Mutating a nanobody against Sorangium polyhydroxyalkanoic acid synthase

The target, polyhydroxyalkanoic acid synthase from Sorangium (possibly a single domain of it), has this sequence: MNHTVHHDLNDEEAKSAVLRAMAKYCDRYAEYAPSIFWSDERRADLALSFKGFTLSGRLELRPRAVDFAIDMPLPLRMFNRMAIAAIDAEVRRCIDDAHRDRARRRAPSAVAQEAL

The starting binder is a nanobody, numbered sequentially along its chain: QVQLVESGGGLVQAGGSLRLSCAASGRTSSIKASGWFRQAPGKEREFVAAILVSTGNTYYADSVKGRFTISRDNAKNTVYLQMNSLKPEDTAVYYCAAITSNIASIGNLGDYNYWGQGTQVTVSS

Every structure here, and the effect of every mutation, is computed rather than measured.

Is Tyr59→Arg, in the binder's CDR2, predicted to be affinity-enhancing, affinity-reducing or affinity-neutral? Affinity-neutral. Tyrosine packs against target Ser39 and hydrogen-bonds to target Asp45. Arginine keeps the packing and forms a salt bridge with the aspartate, apparently an even trade. The starting design remains the running best.

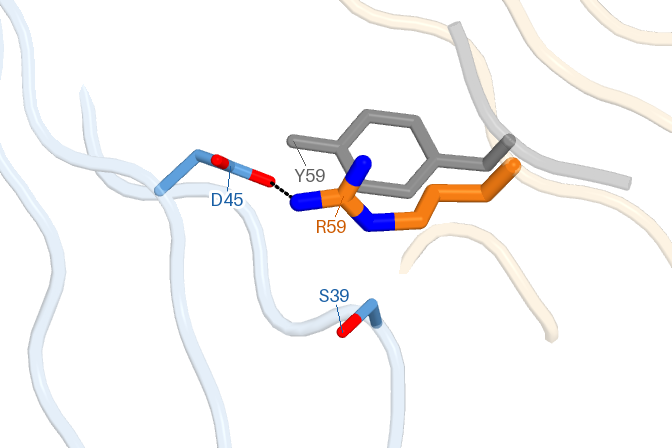
Tyr59→Arg beside target Ser39 and Asp45, with the old side chain in gray, the new one in orange and target residues in blue. Dashes in these pictures mark polar contacts in a single prediction; a bond that most other predictions lack is treated as absent in the text.

How do Asn102→Arg and Leu109→Tyr, both in CDR3, rate for predicted binding? Neutral, most likely. Arg102 keeps the backbone hydrogen bond to target Ile36 and adds a salt bridge to target Asp27, while neither residue at 109 makes steady contact. Exposed salt bridges often gain little over contact with water, which may apply here. Neither mutation is kept.

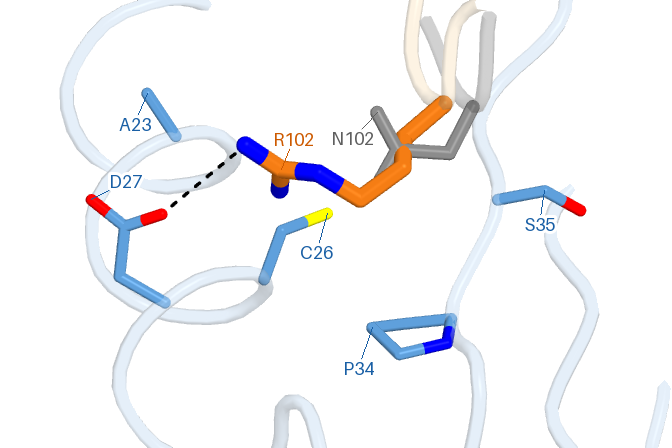
Asn102→Arg with target Cys26, Asp27 and Pro34.

Is modelled binding better after Tyr59→Ser? No, it is about the same. The short serine loses the hydrogen bond to target Asp45 and only grazes target Ser39. Together with the arginine result, this suggests that little depends on position 59 in this design. Tyrosine stays.

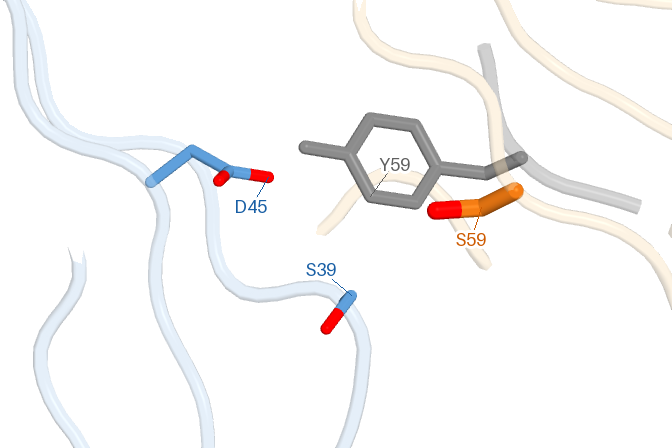
Tyr59→Ser with target Ser39 and Asp45.

Which way does Ala104→Tyr, in CDR3, move predicted affinity? Sharply down. Ala104 rests against target Phe37 while its backbone hydrogen-bonds to target Ile36 and Trp38, pairing with that strand. With tyrosine, the binder has no reliable placement, so there are no new contacts to read. The ring probably cannot fit where the backbones come so close, and the mutation is dropped.

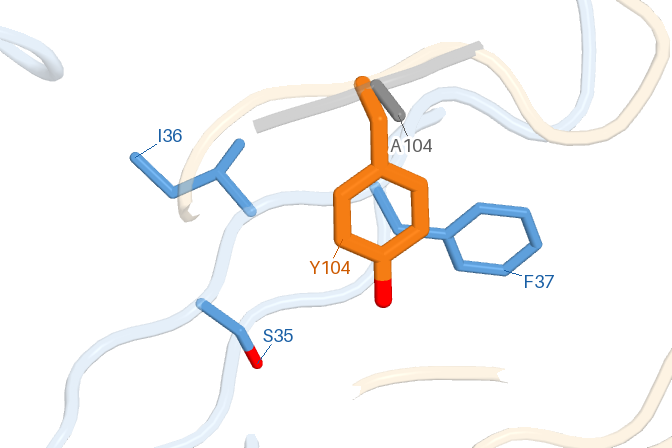
Ala104→Tyr with target Ser35, Ile36 and Phe37.

How should Ser54→Leu in CDR2, together with Asn102→Gln, be rated for predicted binding? Beneficial, most likely. Ser54 only brushes the target, whereas leucine lies across target strand residues Ala47, Leu48 and Thr54. Gln102 keeps the backbone bond to target Ile36 and reaches Cys26 on the target's helix. Binder Leu52 loses contact with target Asp45. Either mutation could help by burying more surface, and their shares cannot be separated. Both enter the running best.

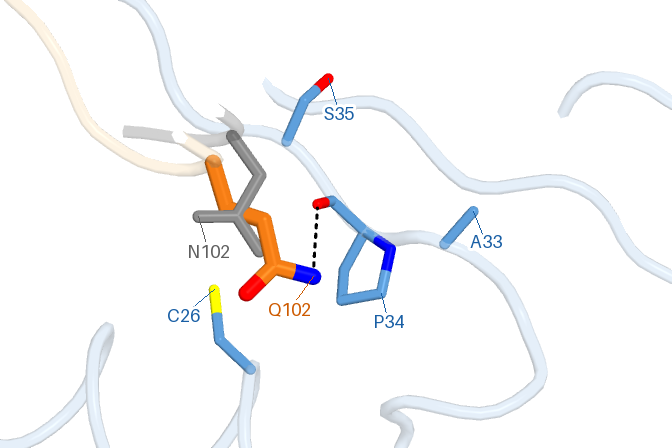
Asn102→Gln with target Cys26, Pro34 and Ser35.

Does Ser105→Tyr, in CDR3, improve computed binding? No, it is essentially unchanged. Serine hardly meets target Trp38, while tyrosine packs against it and hydrogen-bonds to target Lys15. The added contacts bring no evident benefit, so serine stays.

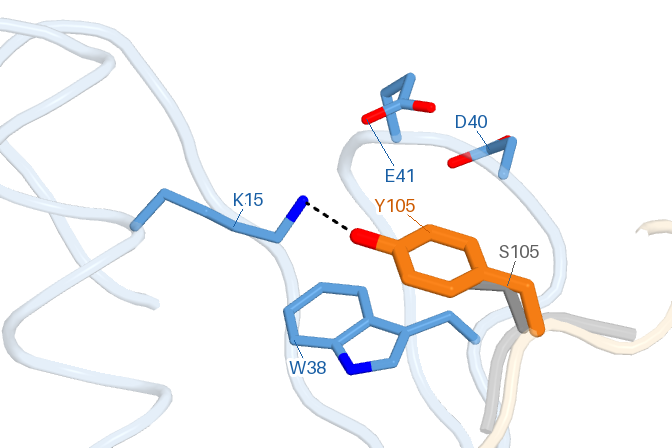
Ser105→Tyr with target Lys15 and Trp38.

Are Lys32→Ile in CDR1 and Gln102→His jointly predicted to enhance affinity, reduce it or leave it alone? They reduce it. Isoleucine touches target Phe37 as lysine does. His102 keeps the backbone bond to target Ile36 but trades packing on target Cys26 for a hydrogen bond to the backbone of target Pro34, and binder Tyr59 gains packing on target Asp45. Losing the helix contact may be the cost, though either mutation could be responsible. Both are dropped.

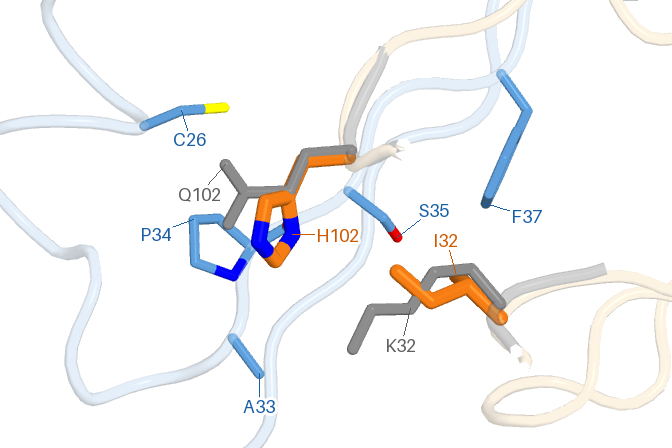
Gln102→His and Lys32→Ile with target Cys26, Pro34 and Phe37.

How does Ile103→Gly, in CDR3, rate in the predictions? Harmful, most likely. Isoleucine packs against target Met22, Cys26 and Ile36, spanning helix and strand, and glycine gives all of that up. The hydrogen bonds to target Ile36 also rearrange: Gly103 gains a backbone bond, binder residues 102 and 104 lose theirs, and Gln102 bonds to it in another way. Isoleucine seems both to fill a hydrophobic patch and to hold the loop in register, and it stays.

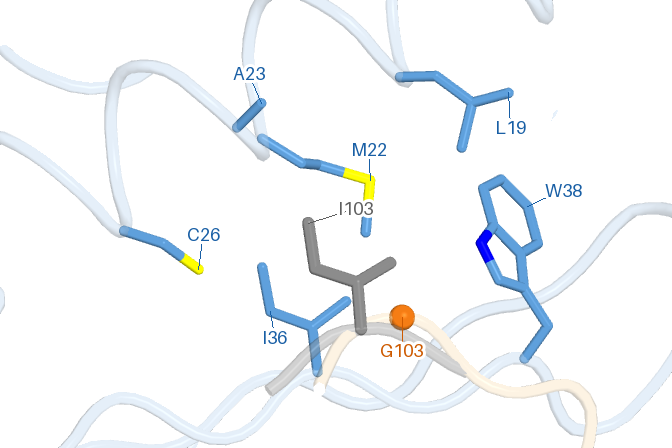
Ile103→Gly with target Met22, Cys26 and Ile36.

Is predicted binding better after Ala104→Ser? Not better, but about level. Serine keeps alanine's backbone bonds to target Ile36 and Trp38 and its packing on target Phe37. It is evidently small enough to fit, but the running best keeps alanine.

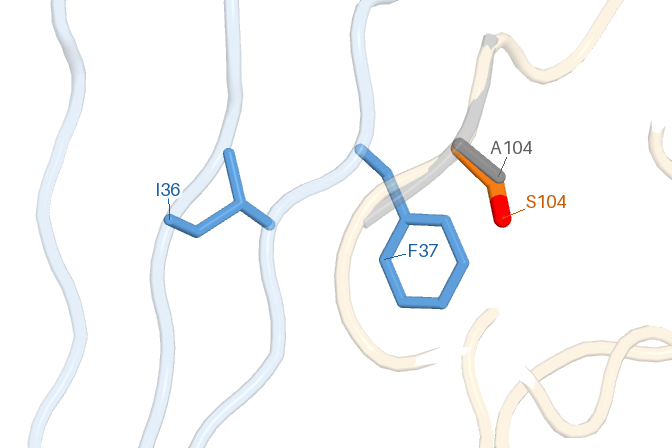
Ala104→Ser with target Ile36 and Phe37.

Is Leu52→Ala, in CDR2, expected to be affinity-enhancing, affinity-reducing or affinity-neutral? Affinity-enhancing. Alanine still reaches target Phe37, and binder Tyr59 now packs against target Asp45 as well as hydrogen-bonding to it. The smaller side chain may let CDR2 settle more comfortably against the target's strands. Ala52 joins the running best.

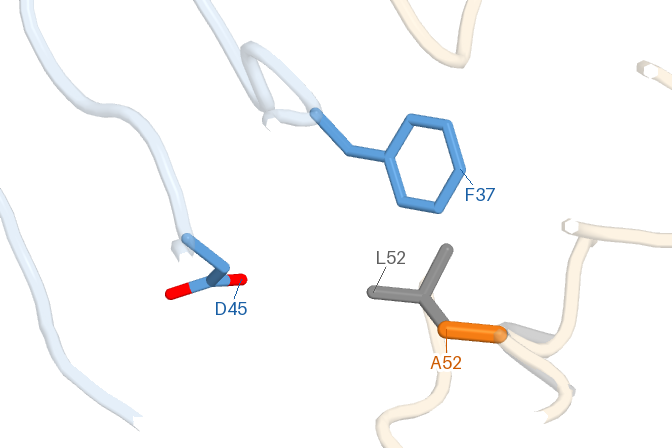
Leu52→Ala with target Phe37 and Asp45.

What rating do Ser101→Asp and Ala104→Leu, both in CDR3, earn for modelled binding? Very harmful, most likely. Asp101 loses serine's faint contact with target Phe37, while Leu104 keeps the backbone bonds and packing that alanine has. These contacts do not explain so large a fall. Crowding at 104 would agree with the tyrosine result, but the new negative charge could also contribute. Neither is kept.

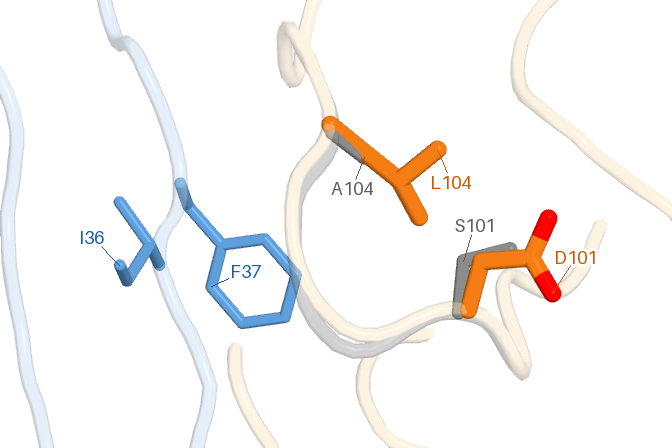
Ala104→Leu and Ser101→Asp with target Ile36 and Phe37.

Is computed binding better with Ala33→Ile in CDR1 plus Ser105→Trp? No, it stays much the same. Tryptophan packs against target Leu19 and Trp38, Ile33 keeps alanine's contact with target Phe37, and binder Gln102 gains a bond to the backbone of target Pro34. However, binder Ala52 and Ile99 come away from Phe37, and binder Leu54 from target Ser49. Gains and losses may cancel, and the running best is unchanged.

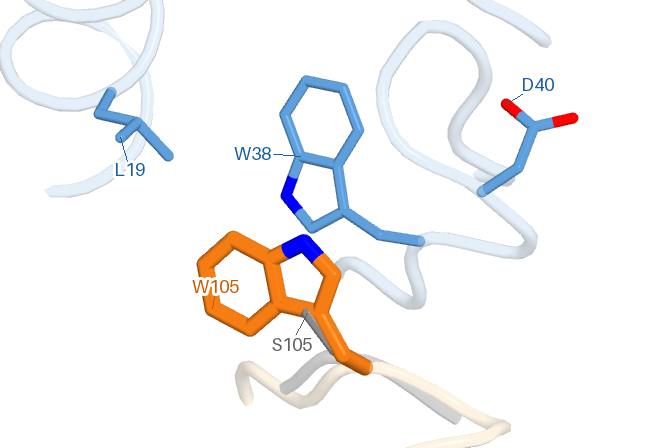
Ser105→Trp with target Leu19 and Trp38.

With Ala52 in place, does Ser105→Tyr raise, lower or preserve predicted affinity? It roughly preserves it. Tyrosine again turns a glancing contact with target Trp38 into packing, this time without the bond to target Lys15. Covering Trp38 from here seems to add little, and serine remains.

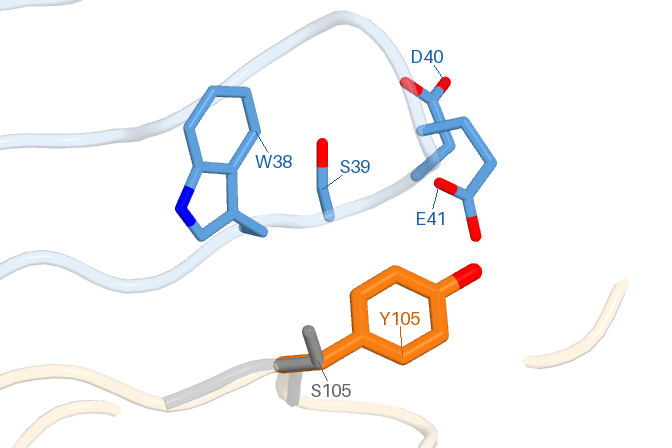
Ser105→Tyr with target Trp38, Asp40 and Glu41.

How does Ala104→Ser rate for predicted binding on the design carrying Ala52? Beneficial, most likely. Both residues bond through their backbones to target Ile36 and Trp38 and rest on target Phe37, so the contacts do not explain the gain. The same mutation is neutral alongside Leu52, which suggests that its value depends on the surrounding residues. Ser104 enters the running best.

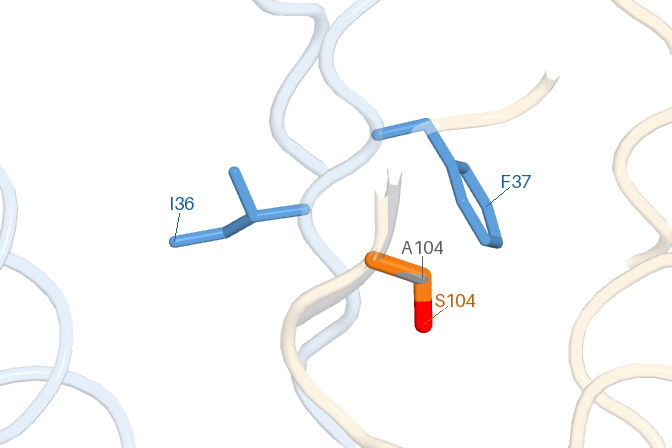
Ala104→Ser with target Ile36 and Phe37.

Is modelled binding better after Gln102→Trp? No, it is worse. Tryptophan keeps the backbone bond to target Ile36 and the packing on target Cys26, and adds packing on target Asp27. No lost contact accounts for the result, though a rigid ring against a charged carboxylate may be a poor match. Glutamine stays.

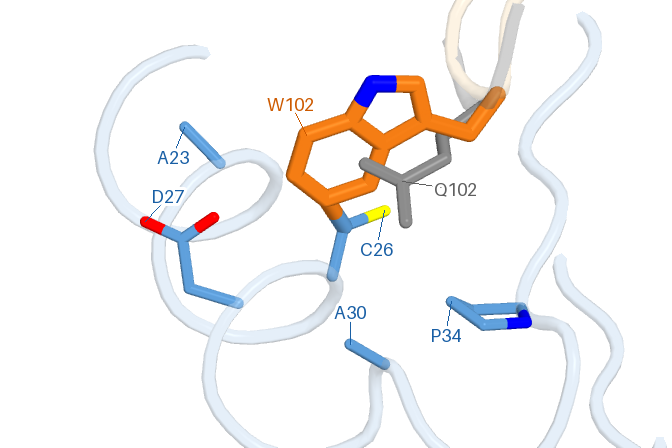
Gln102→Trp with target Cys26 and Asp27.

Does Ala33→Val count as enhancing, reducing or neutral for predicted affinity? Reducing. Valine still touches target Phe37, and binder Gln102 gains a bond to the backbone of target Pro34, but binder Ile99 loses its contact with Phe37. The candidate with Ile33 shows the same shift, so a branched side chain here may displace its neighbours, a cost that Trp105 perhaps offsets in that case. Alanine stays.

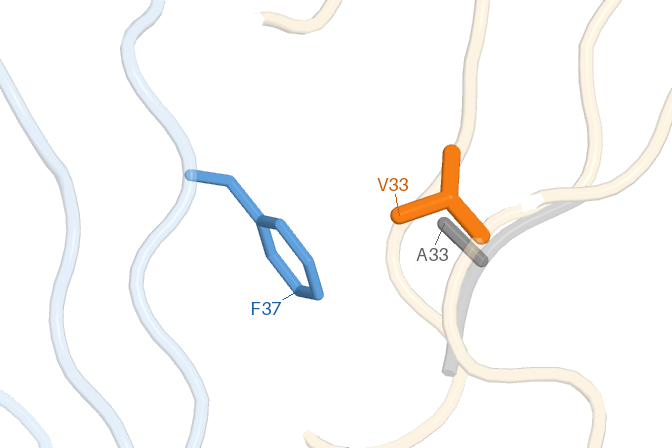
Ala33→Val with target Phe37.

How does Leu54→Phe rate as a change to computed binding? Harmful, most likely. Leucine lies across target Ala47, Leu48, Ser49 and Thr54. Phenylalanine gives up that packing and meets Ala33 in a target loop instead, with a hydrogen bond involving backbone as its link to Thr54. The flat ring seems unable to sit where leucine does, and it is dropped.

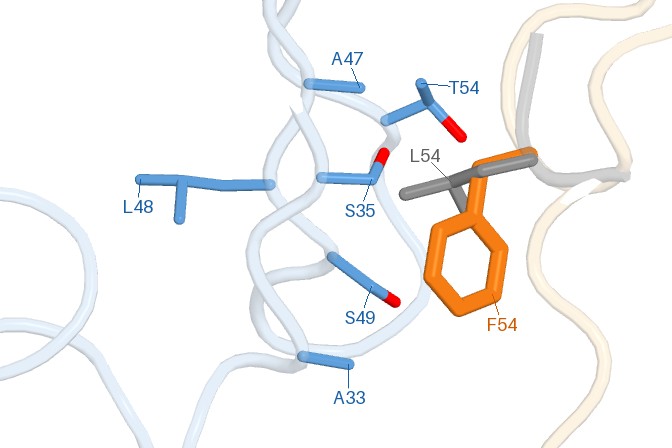
Leu54→Phe with target Ala33, Ala47, Leu48, Ser49 and Thr54.

Is predicted binding better after Ser105→Thr? No, it is about unchanged. Threonine's extra methyl group brings packing on target Trp38, but as with the aromatic residues tried here, no clear benefit follows. Serine stays.

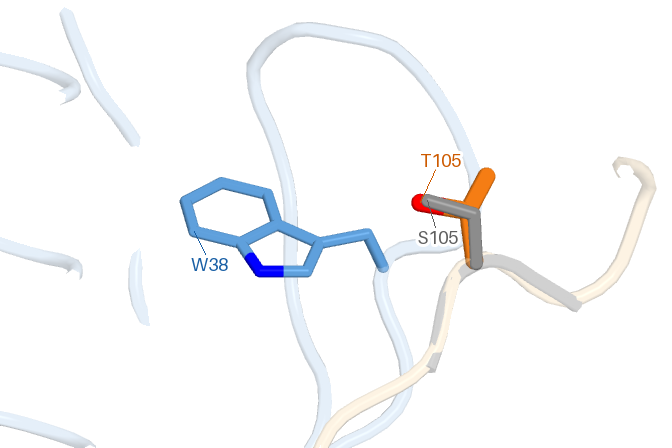
Ser105→Thr with target Trp38.

The best design overall carries Leu52→Ala, Ser54→Leu, Asn102→Gln and Ala104→Ser. It has a confidently modelled interface and is predicted to bind far better than the starting nanobody: QVQLVESGGGLVQAGGSLRLSCAASGRTSSIKASGWFRQAPGKEREFVAAIAVLTGNTYYADSVKGRFTISRDNAKNTVYLQMNSLKPEDTAVYYCAAITSQISSIGNLGDYNYWGQGTQVTVSS

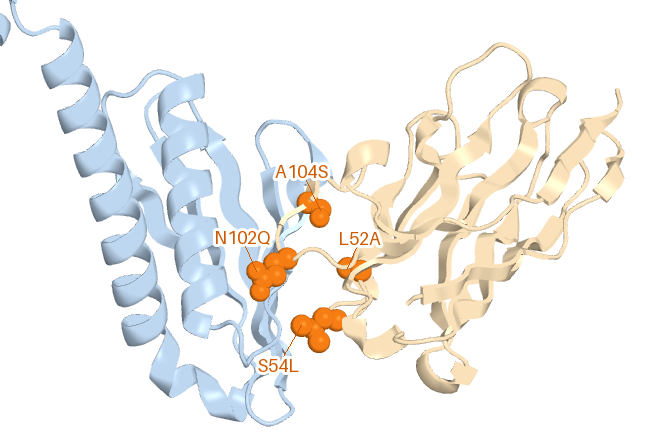
The final complex, with the target in pale blue, the binder in pale orange and the side chains that differ from the start as orange spheres.

The predictions favor a binder whose CDR3 pairs with the target's strand, using the backbones of residues 102, 104 and 106 to bond with target Ile36 and Trp38. Target Phe37 is the centre of the packing, surrounded by binder Lys32, Ala33, Ala52, Ile99, Ser104 and Ile106. Small side chains are favored at 33, 52 and 104: alanine at the first two, and serine at 104 once Ala52 is present. Hydrophobic bulk is favored at 103, where isoleucine meets target Met22, Cys26 and Ile36, and at 54, where leucine covers the target's strands. Glutamine suits 102, reaching target Cys26, although its benefit is seen only together with Leu54.

The predictions argue most strongly against bulk at 104, and also against glycine at 103, valine at 33, phenylalanine at 54 and tryptophan at 102. Binder positions 59 and 105 tolerate varied side chains, but neither a salt bridge from 59 nor extra packing from 105 brings a predicted gain.